# A minibinder for pyridoxamine 5'-phosphate oxidase, mutation by mutation

We begin with a 63-residue minibinder that lays a helix across the β-strands of its target, a pyridoxamine 5'-phosphate oxidase from Streptomycetaceae. Every structure and outcome here is computed, not measured.

The starting binder: MIIITQDLGDGSSVRLEAEITIDDDGEILIKIKPSGKVSKRKALMYLLIHLHEVFKEFDSFFS

The target: MTTPPTAARRMVDISGEEALYLLEGASQGRLMYEQRELTAVRPASHVLEYGRLILRTPVPAGALSGRIAVTYHADQINPATGTGWAVTASGPAEVIAAGDEAAHYRRTLPGWSHGPHDTLLRIQPQTINGYRFARATDLTGTTPGTHGPAPR

The two are predicted to dock like this:
Amino acid sequence: MTTPPTAARRMVDISGEEALYLLEGASQGRLMYEQRELTAVRPASHVLEYGRLILRTPVPAGALSGRIAVTYHADQINPATGTGWAVTASGPAEVIAAGDEAAHYRRTLPGWSHGPHDTLLRIQPQTINGYRFARATDLTGTTPGTHGPAPR
Amino acid sequence: MIIITQDLGDGSSVRLEAEITIDDDGEILIKIKPSGKVSKRKALMYLLIHLHEVFKEFDSFFS
């Protein structure tokens, strides 16, 4: 059990373009999908190519087939300071089952050895949300709630 | 039951309530109560941010 951060930190909205840039610089995250009234959360490694997320995940391919949308979450948070960023990207998903594309990603993405499943999944991001986290003293020239298109 | 208060960046805040279980296969299952202020997807994102270290421990425990 971890103690939540005691110091206030401010969340600043970032654009979808910045969110994708941050996601591109990361390599791991969590795949989320609906199971009846529950949200299942599983780990994944990823790469961003041509505006699409390619995941490698221990989720059975059957659990992901036919889903209109899944959500992928990645973050990078310094545990000592609570600063960093978080991004979610949601969209339709397709299993990459076989062929040259699958062979390529199985060479380039870290695999999963938990259980019997190691699925390649492609997500076309349609909704992207992101935040940066900073202590008040770390945000020069930025105030809470000023991120976004309205303040021009 | 996990209860988190999250600032929204516009001066307001939201209270998030969630139940988290782990099934026999190590899958994390989350039930979030509707808040009315944010979408379920955004609420899940906030939850993952607040529980960052807990989820990393679960992942490593089942590695």
């Amino acid at each position: 059990m971890t103690t939540p951060p005691t110091a206030a930190r401010r969340m600043v909205d970032i654009s979808g373009e910045e969110a994708l840039y941050l996601l591109e610089g990361a390599s791991q995250g969590r795949l989320m999908y609906e199971q009846r009234e529950l949200t299942a959360v599983r780990p994944a490694s990823h790469v961003l190519e041509y505006g699409r997320l390619i995941l490698r995940t221990p989720v059975p391919a059957g659990a992901l087939s036919g889903r209109i949308a899944v959500t992928y979450h990645a973050d990078q948070i310094n545990p000592a300071t609570g600063t960093g960023w978080a991004v979610t990207a949601s969209g339709p998903a397709e299993v990459i089952a076989a062929g040259d594309e699958a062979a390529h990603y199985r060479r380039t993405l870290p695999g999963w050895s938990h259980g019997p499943h190691d699925t390649l999944l492609r997500i076309q991001p349609q909704t992207i949300n992101g935040y940066r986290f900073a202590r008040a003293t770390d945000l020069t020239g930025t105030t809470p709630g000023t991120h976004g298109p309205a303040p021009r | 039951m996990i209860i988190i208060t999250q600032d929204l960046g516009d001066g307001s805040s939201v209270r998030l309530e969630a139940e988290i279980t782990i099934d026999d296969d190590g899958e994390i299952l989350i039930k979030i109560k509707p808040s009315g202020k944010v979408s379920k997807r955004k609420a899940l994102m906030y939850l993952l941010i607040h529980l960052h270290e807990v989820f990393k421990e679960f992942d490593s425990f089942f590695s």

The binder's third strand pairs with a target strand, Ile28 and Ile30 making backbone hydrogen bonds to the target's Val41 and Thr39. Along the binder's helix, Leu44, Met45, Tyr46, Leu48 and Ile49 supply packing, while Lys40 and Asp59 form salt bridges with the target's Glu34 and Arg30. Each trial mutates the best binder so far, the incumbent.

## Trial 1: I49F

If we make I49F, the binder is predicted to bind worse. Ile49 rests against the target's Ala86 and Phe133, and with phenylalanine there the binder has no reliable placement. Perhaps the ring is too bulky for that space.

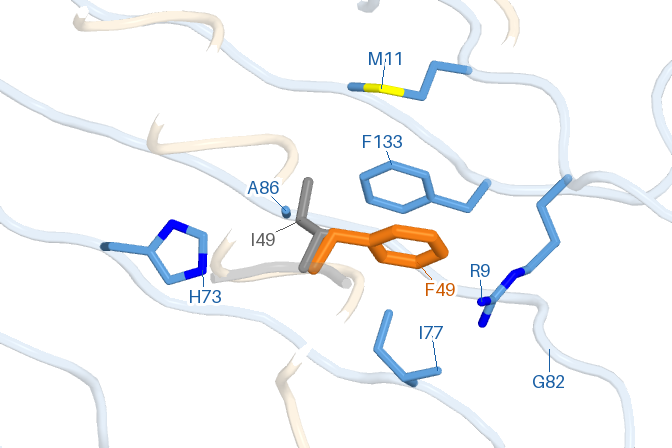
I49F, with the old side chain gray, the new one orange and target residues, including Ile77, Ala86 and Phe133, blue. Each close-up shows one of several predicted models, with close polar atoms joined by dashes; the description keeps to bonds found in a majority of the models.

## Trial 2: D10H

For D10H, we expect binding to fall. The binder's Asp10 sits in a loop with no lasting target contact, and the variant cannot be placed with confidence. The contacts do not explain this one.

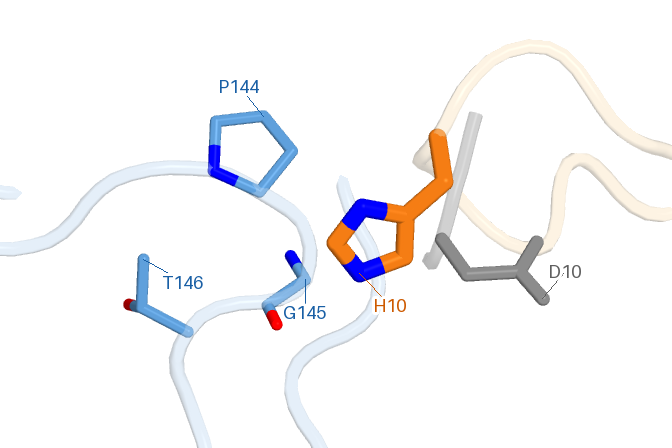
D10H, laid onto the earlier design's pose, with target Pro144, Gly145 and Thr146.

## Trial 3: K40R/Y46E/L48I/D59N

The prediction places K40R/Y46E/L48I/D59N below the incumbent. These helix mutations alter both salt-bridging residues, put a charge where Tyr46 meets target Met11, and reshape the side chain against target Met32 and His73. No dependable pose emerges, and we cannot single out a cause.

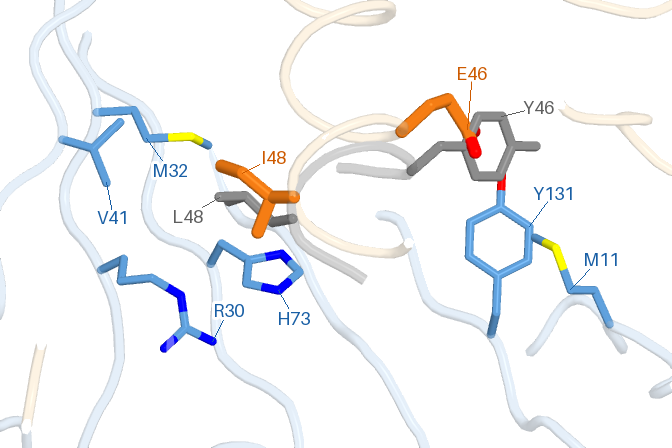
L48I and Y46E, with target Met11, Met32 and His73.

## Trial 4: L44N/Y46F/I49W/F62S

Compared with the incumbent, L44N/Y46F/I49W/F62S ranks lower for predicted binding, and its position is uncertain. Polar residues replace Leu44, against target Thr39, and Phe62, which grazes target His114. The binder's Tyr46 loses its hydroxyl, and position 49 again receives a large ring, possibly repeating the trouble with I49F.

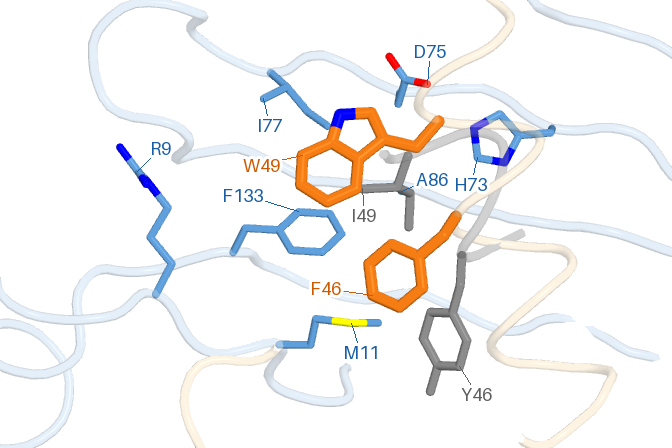
I49W and Y46F, with target Met11, Ala86 and Phe133.

## Trial 5: Q6P/K40R/R41Y/L48F

The predicted consequence of Q6P/K40R/R41Y/L48F is weakened binding. Proline removes a backbone hydrogen-bond donor from the binder's first strand, near target Met11. The other mutations replace helix residues that engage the target's Glu34, Asn129 and Met32. Without a trustworthy pose we cannot compare contacts, and the starting design stays.

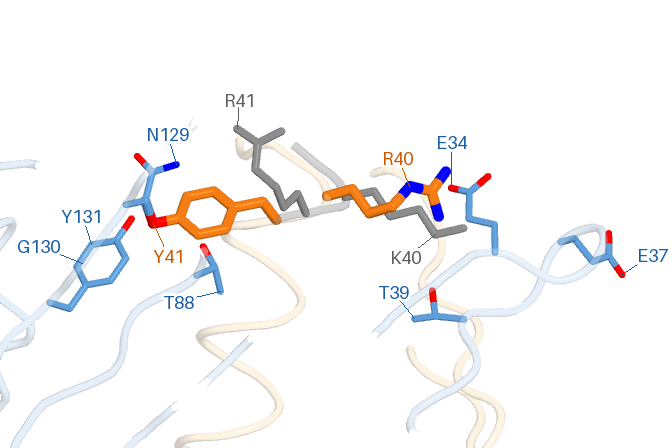
R41Y and K40R, with target Glu34, Asn129 and Tyr131.

## Trial 6: L48F

If we make L48F alone, the binder is predicted to bind far better. In the middle of the helix, Leu48 touches the target's Met32 and His73. Phenylalanine keeps both and also reaches Arg30 and Val41, suggesting that its broad ring fills room that leucine leaves empty. The binder's Lys40 also gains a hydrogen bond to target Thr39, and its Leu44 now meets target Met32.

We carry L48F forward. Notice that its companions in the previous trial mask this benefit.

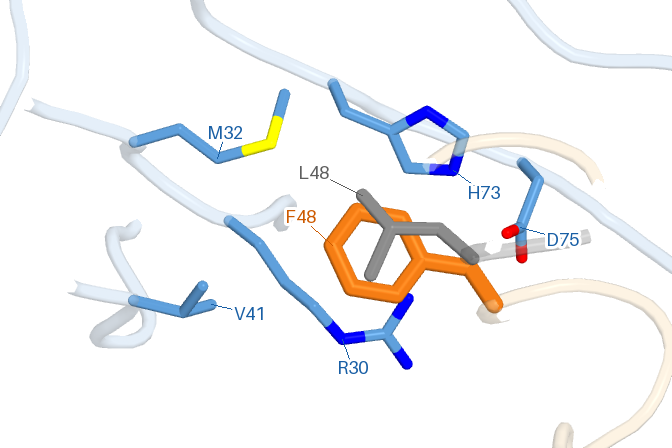
L48F, with target Arg30, Met32, Val41 and His73.

## Trial 7: I49Q

For I49Q, binding is expected to fall sharply. Ile49 now lies against the target's Ile77, Ala86 and Phe133, all nonpolar, and the glutamine variant finds no convincing pose. Burying an amide there probably costs hydrogen bonds to water without replacing them.

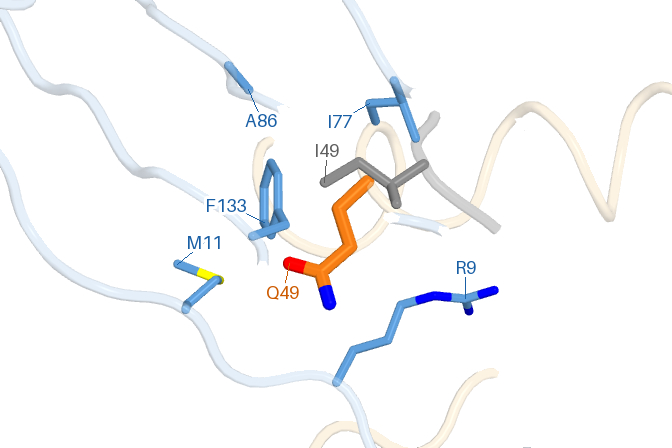
I49Q, with target Ile77, Ala86 and Phe133.

## Trial 8: R41E/Y46H/F48W/D59P

The calculation puts R41E/Y46H/F48W/D59P far below the incumbent. Trp48 keeps phenylalanine's partners, while Glu41 reaches target Thr71 and His46 adds target Tyr131. But Pro59 loses the salt bridge to target Arg30, and the binder's nearby Phe55, Phe61 and Phe62 each lose packing. Proline may disturb this end of the helix, though the trial does not isolate it.

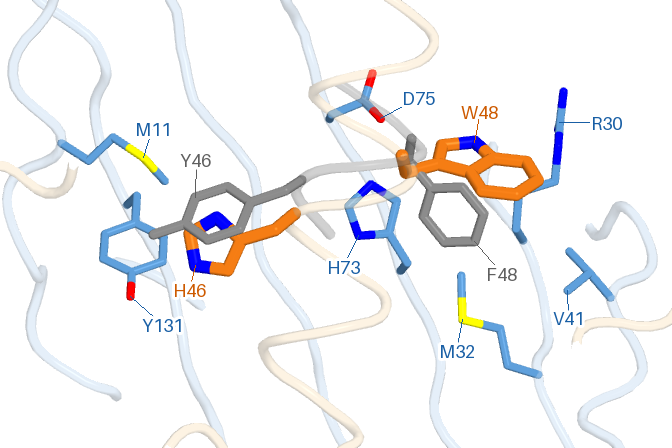
F48W and Y46H, with target Met11, Arg30, Met32 and Tyr131.

## Trial 9: Q6M/L44S/F55V/F61Y

Against the incumbent, Q6M/L44S/F55V/F61Y ranks far lower for modelled binding, with no settled placement. The binder's Gln6 has no steady partner, but Leu44 covers target Met32 and Thr39, Phe55 meets target Arg30, and Phe61 meets target His114. Shrinking positions 44 and 55 plausibly removes useful nonpolar surface.

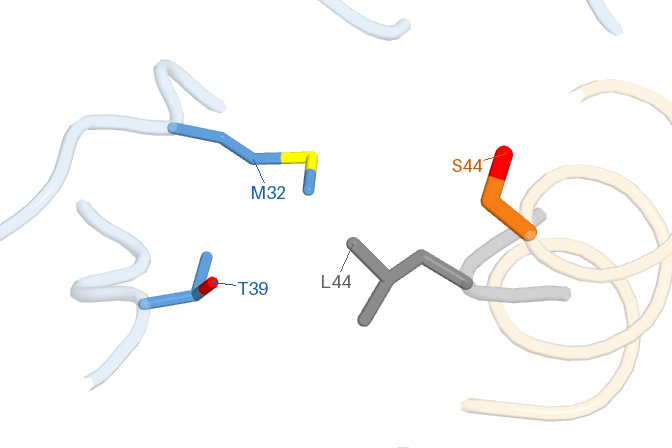
L44S, with target Met32 and Thr39.

## Trial 10: F48A

The computed consequence of F48A is greatly weakened binding. A methyl group replaces the ring spanning the target's Arg30, Met32, Val41 and His73, and the pose becomes uncertain. This supports reading Phe48 as an anchor.

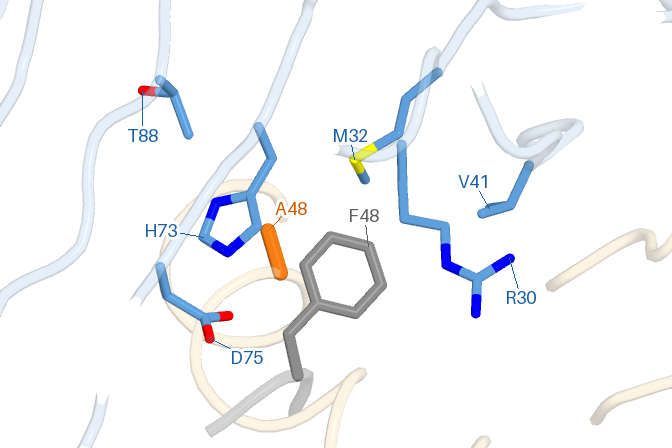
F48A, with target Arg30, Met32, Val41 and His73.

## Trial 11: R41E/M45T/I49V/S63Q

If we make R41E/M45T/I49V/S63Q, the binder is predicted to bind better. Where Arg41 only brushes the surface, Glu41 hydrogen-bonds to the target's Thr88 and Tyr131, whose hydroxyls suit a carboxylate. Thr45 gives up methionine's contacts with target Ala86, Val87 and Thr88, keeping Tyr131 and adding Met11. Val49 stays against target Ile77 and Phe133.

At the binder's tip, Gln63 turns serine's glancing contacts into packing with target Trp112 and a backbone hydrogen bond to Ser113. The binder's Asp7 also pairs its backbone with target Met11. All four mutations go forward, sharing the credit.

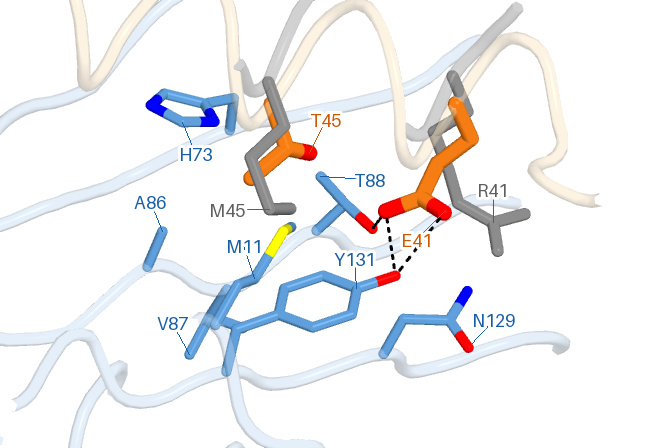
M45T and R41E, with target Met11, Thr88 and Tyr131.

## Trial 12: K40Q

For K40Q, we expect binding to hold. Glutamine gives up the salt bridge to target Glu34 and hydrogen-bonds to target Thr39, so a charge seems optional at this helix position. The incumbent keeps Lys40.

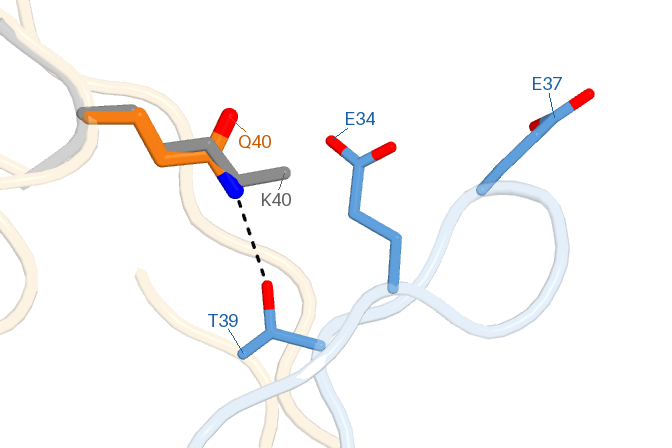
K40Q, with target Glu34, Glu37 and Thr39.

## Trial 13: E27V

The prediction places E27V about level with the incumbent. On the binder's third strand, a hydrogen bond to target Tyr33 gives way to packing against target Arg42. It looks like an even exchange, and Glu27 stays.

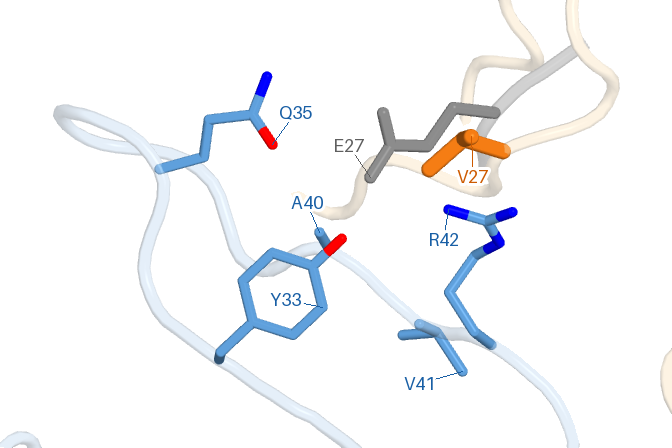
E27V, with target Tyr33, Ala40 and Arg42.

## Trial 14: Y46L

Set beside the incumbent, Y46L ranks higher for predicted binding. By now Tyr46 only skims the target's Met11, whereas leucine settles against both Met11 and Phe133. A compact nonpolar side chain appears to fit this greasy patch better. The binder's Glu53 also reaches target Pro79. Despite some losses, including the salt bridge from Lys42 to target Asp13, Y46L goes forward.

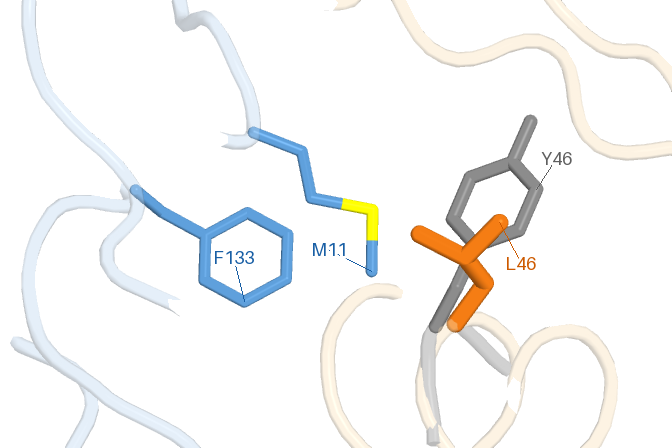
Y46L, with target Met11 and Phe133.

## Trial 15: Q6Y

The modelled consequence of Q6Y is weakened binding. In the incumbent, Gln6 hydrogen-bonds to the backbone of target Arg9 and lies against Met11 and Phe133. Tyrosine touches Arg9 and Phe133 but lacks that bond, and the binder's Asp7 loses its backbone pairing with target Met11. The ring may push the first strand out of position.

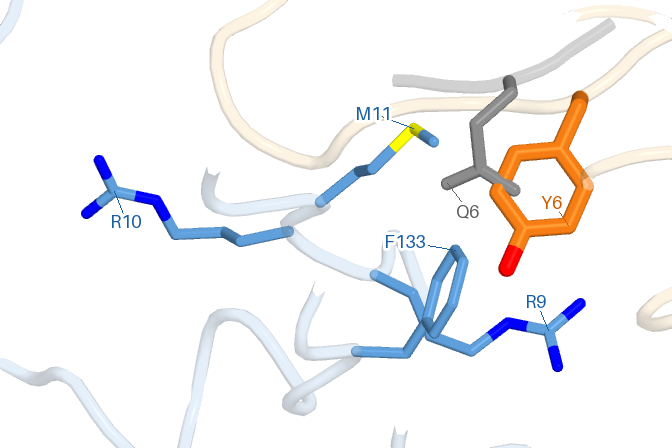
Q6Y, with target Arg9, Met11 and Phe133.

## Trial 16: K42L

If we make K42L, the binder is predicted to bind about equally well. Both side chains reach from the helix to the target's Met11 and Tyr131, suggesting that lysine contributes through its hydrocarbon stem. Lys42 stays.

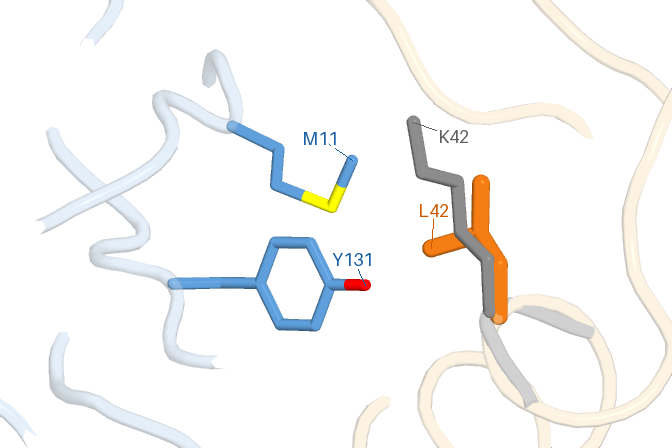
K42L, with target Met11 and Tyr131.

## Trial 17: Q6L/L8W/E41L/D59N

For Q6L/L8W/E41L/D59N, binding is expected to fall. Trp8 extends leucine's contact with target Met11 to Arg9, Arg10 and Phe133. However, Leu6 loses the hydrogen bond to target Arg9, Leu41 those to target Thr88 and Tyr131, and Asn59 the salt bridge to target Arg30. Backbone pairing with target Met11 also goes. The new contacts apparently cannot repay these losses.

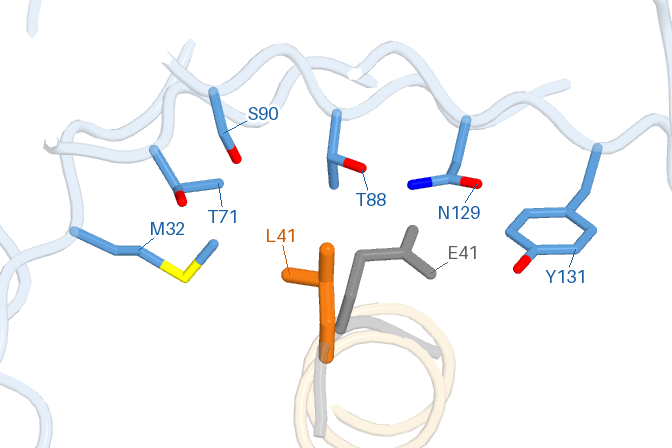
E41L, with target Thr88, Asn129 and Tyr131.

## Trial 18: H52T

The calculation puts H52T roughly level with the incumbent. On the helix, His52 hydrogen-bonds to target Asp75 and leans on Ile77, while threonine merely grazes Ile77. New packing elsewhere, including Thr45 against target His73, may compensate. We keep His52.

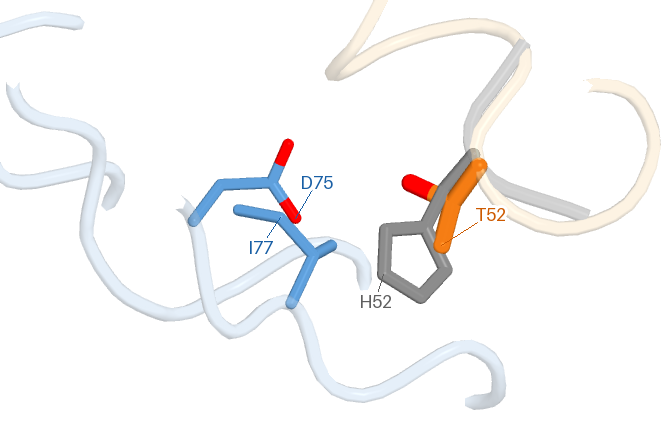
H52T, with target Asp75 and Ile77.

## The resulting design: R41E/M45T/Y46L/L48F/I49V/S63Q

The best design overall comes from trial 14. It is predicted to bind far better than the start, and its interface is modelled with confidence.

Its sequence: MIIITQDLGDGSSVRLEAEITIDDDGEILIKIKPSGKVSKEKALTLLFVHLHEVFKEFDSFFQ

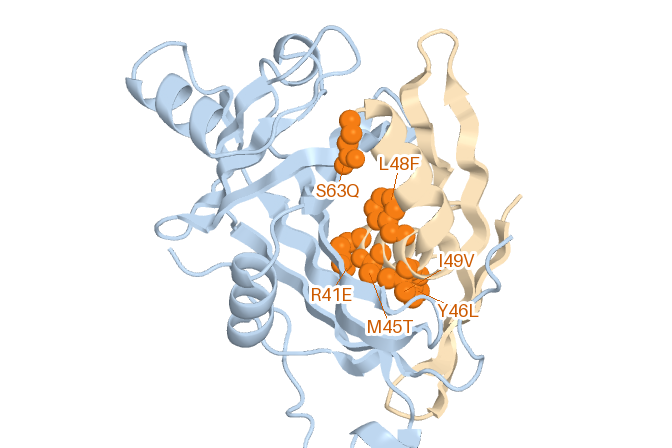
The final complex, target pale blue and binder pale orange, with side chains that differ from the start as orange spheres.

So what does this target want? The predictions favor a helix anchored by phenylalanine at binder position 48, against target Arg30, Met32, Val41 and His73. Beside it they favor compact nonpolar residues around target Met11, Ile77 and Phe133: leucine at 46, and valine or isoleucine at 49.

Around that core, the favored design pairs its backbone with target Met11, Thr39 and Val41, and uses Gln6 to reach the backbone of target Arg9. The binder's Glu41, Leu44 and Asp59 also look useful, though they change only in combinations. Its positions 27, 40, 42 and 52 each tolerate the single substitution tried alone.

The predictions argue against alanine at 48, an aromatic or polar residue at 49, tyrosine at 6 and, for unclear reasons, histidine at 10. More tentatively, they discourage proline in the binder's helix or first strand, and trading well-placed hydrogen bonds for nonpolar bulk.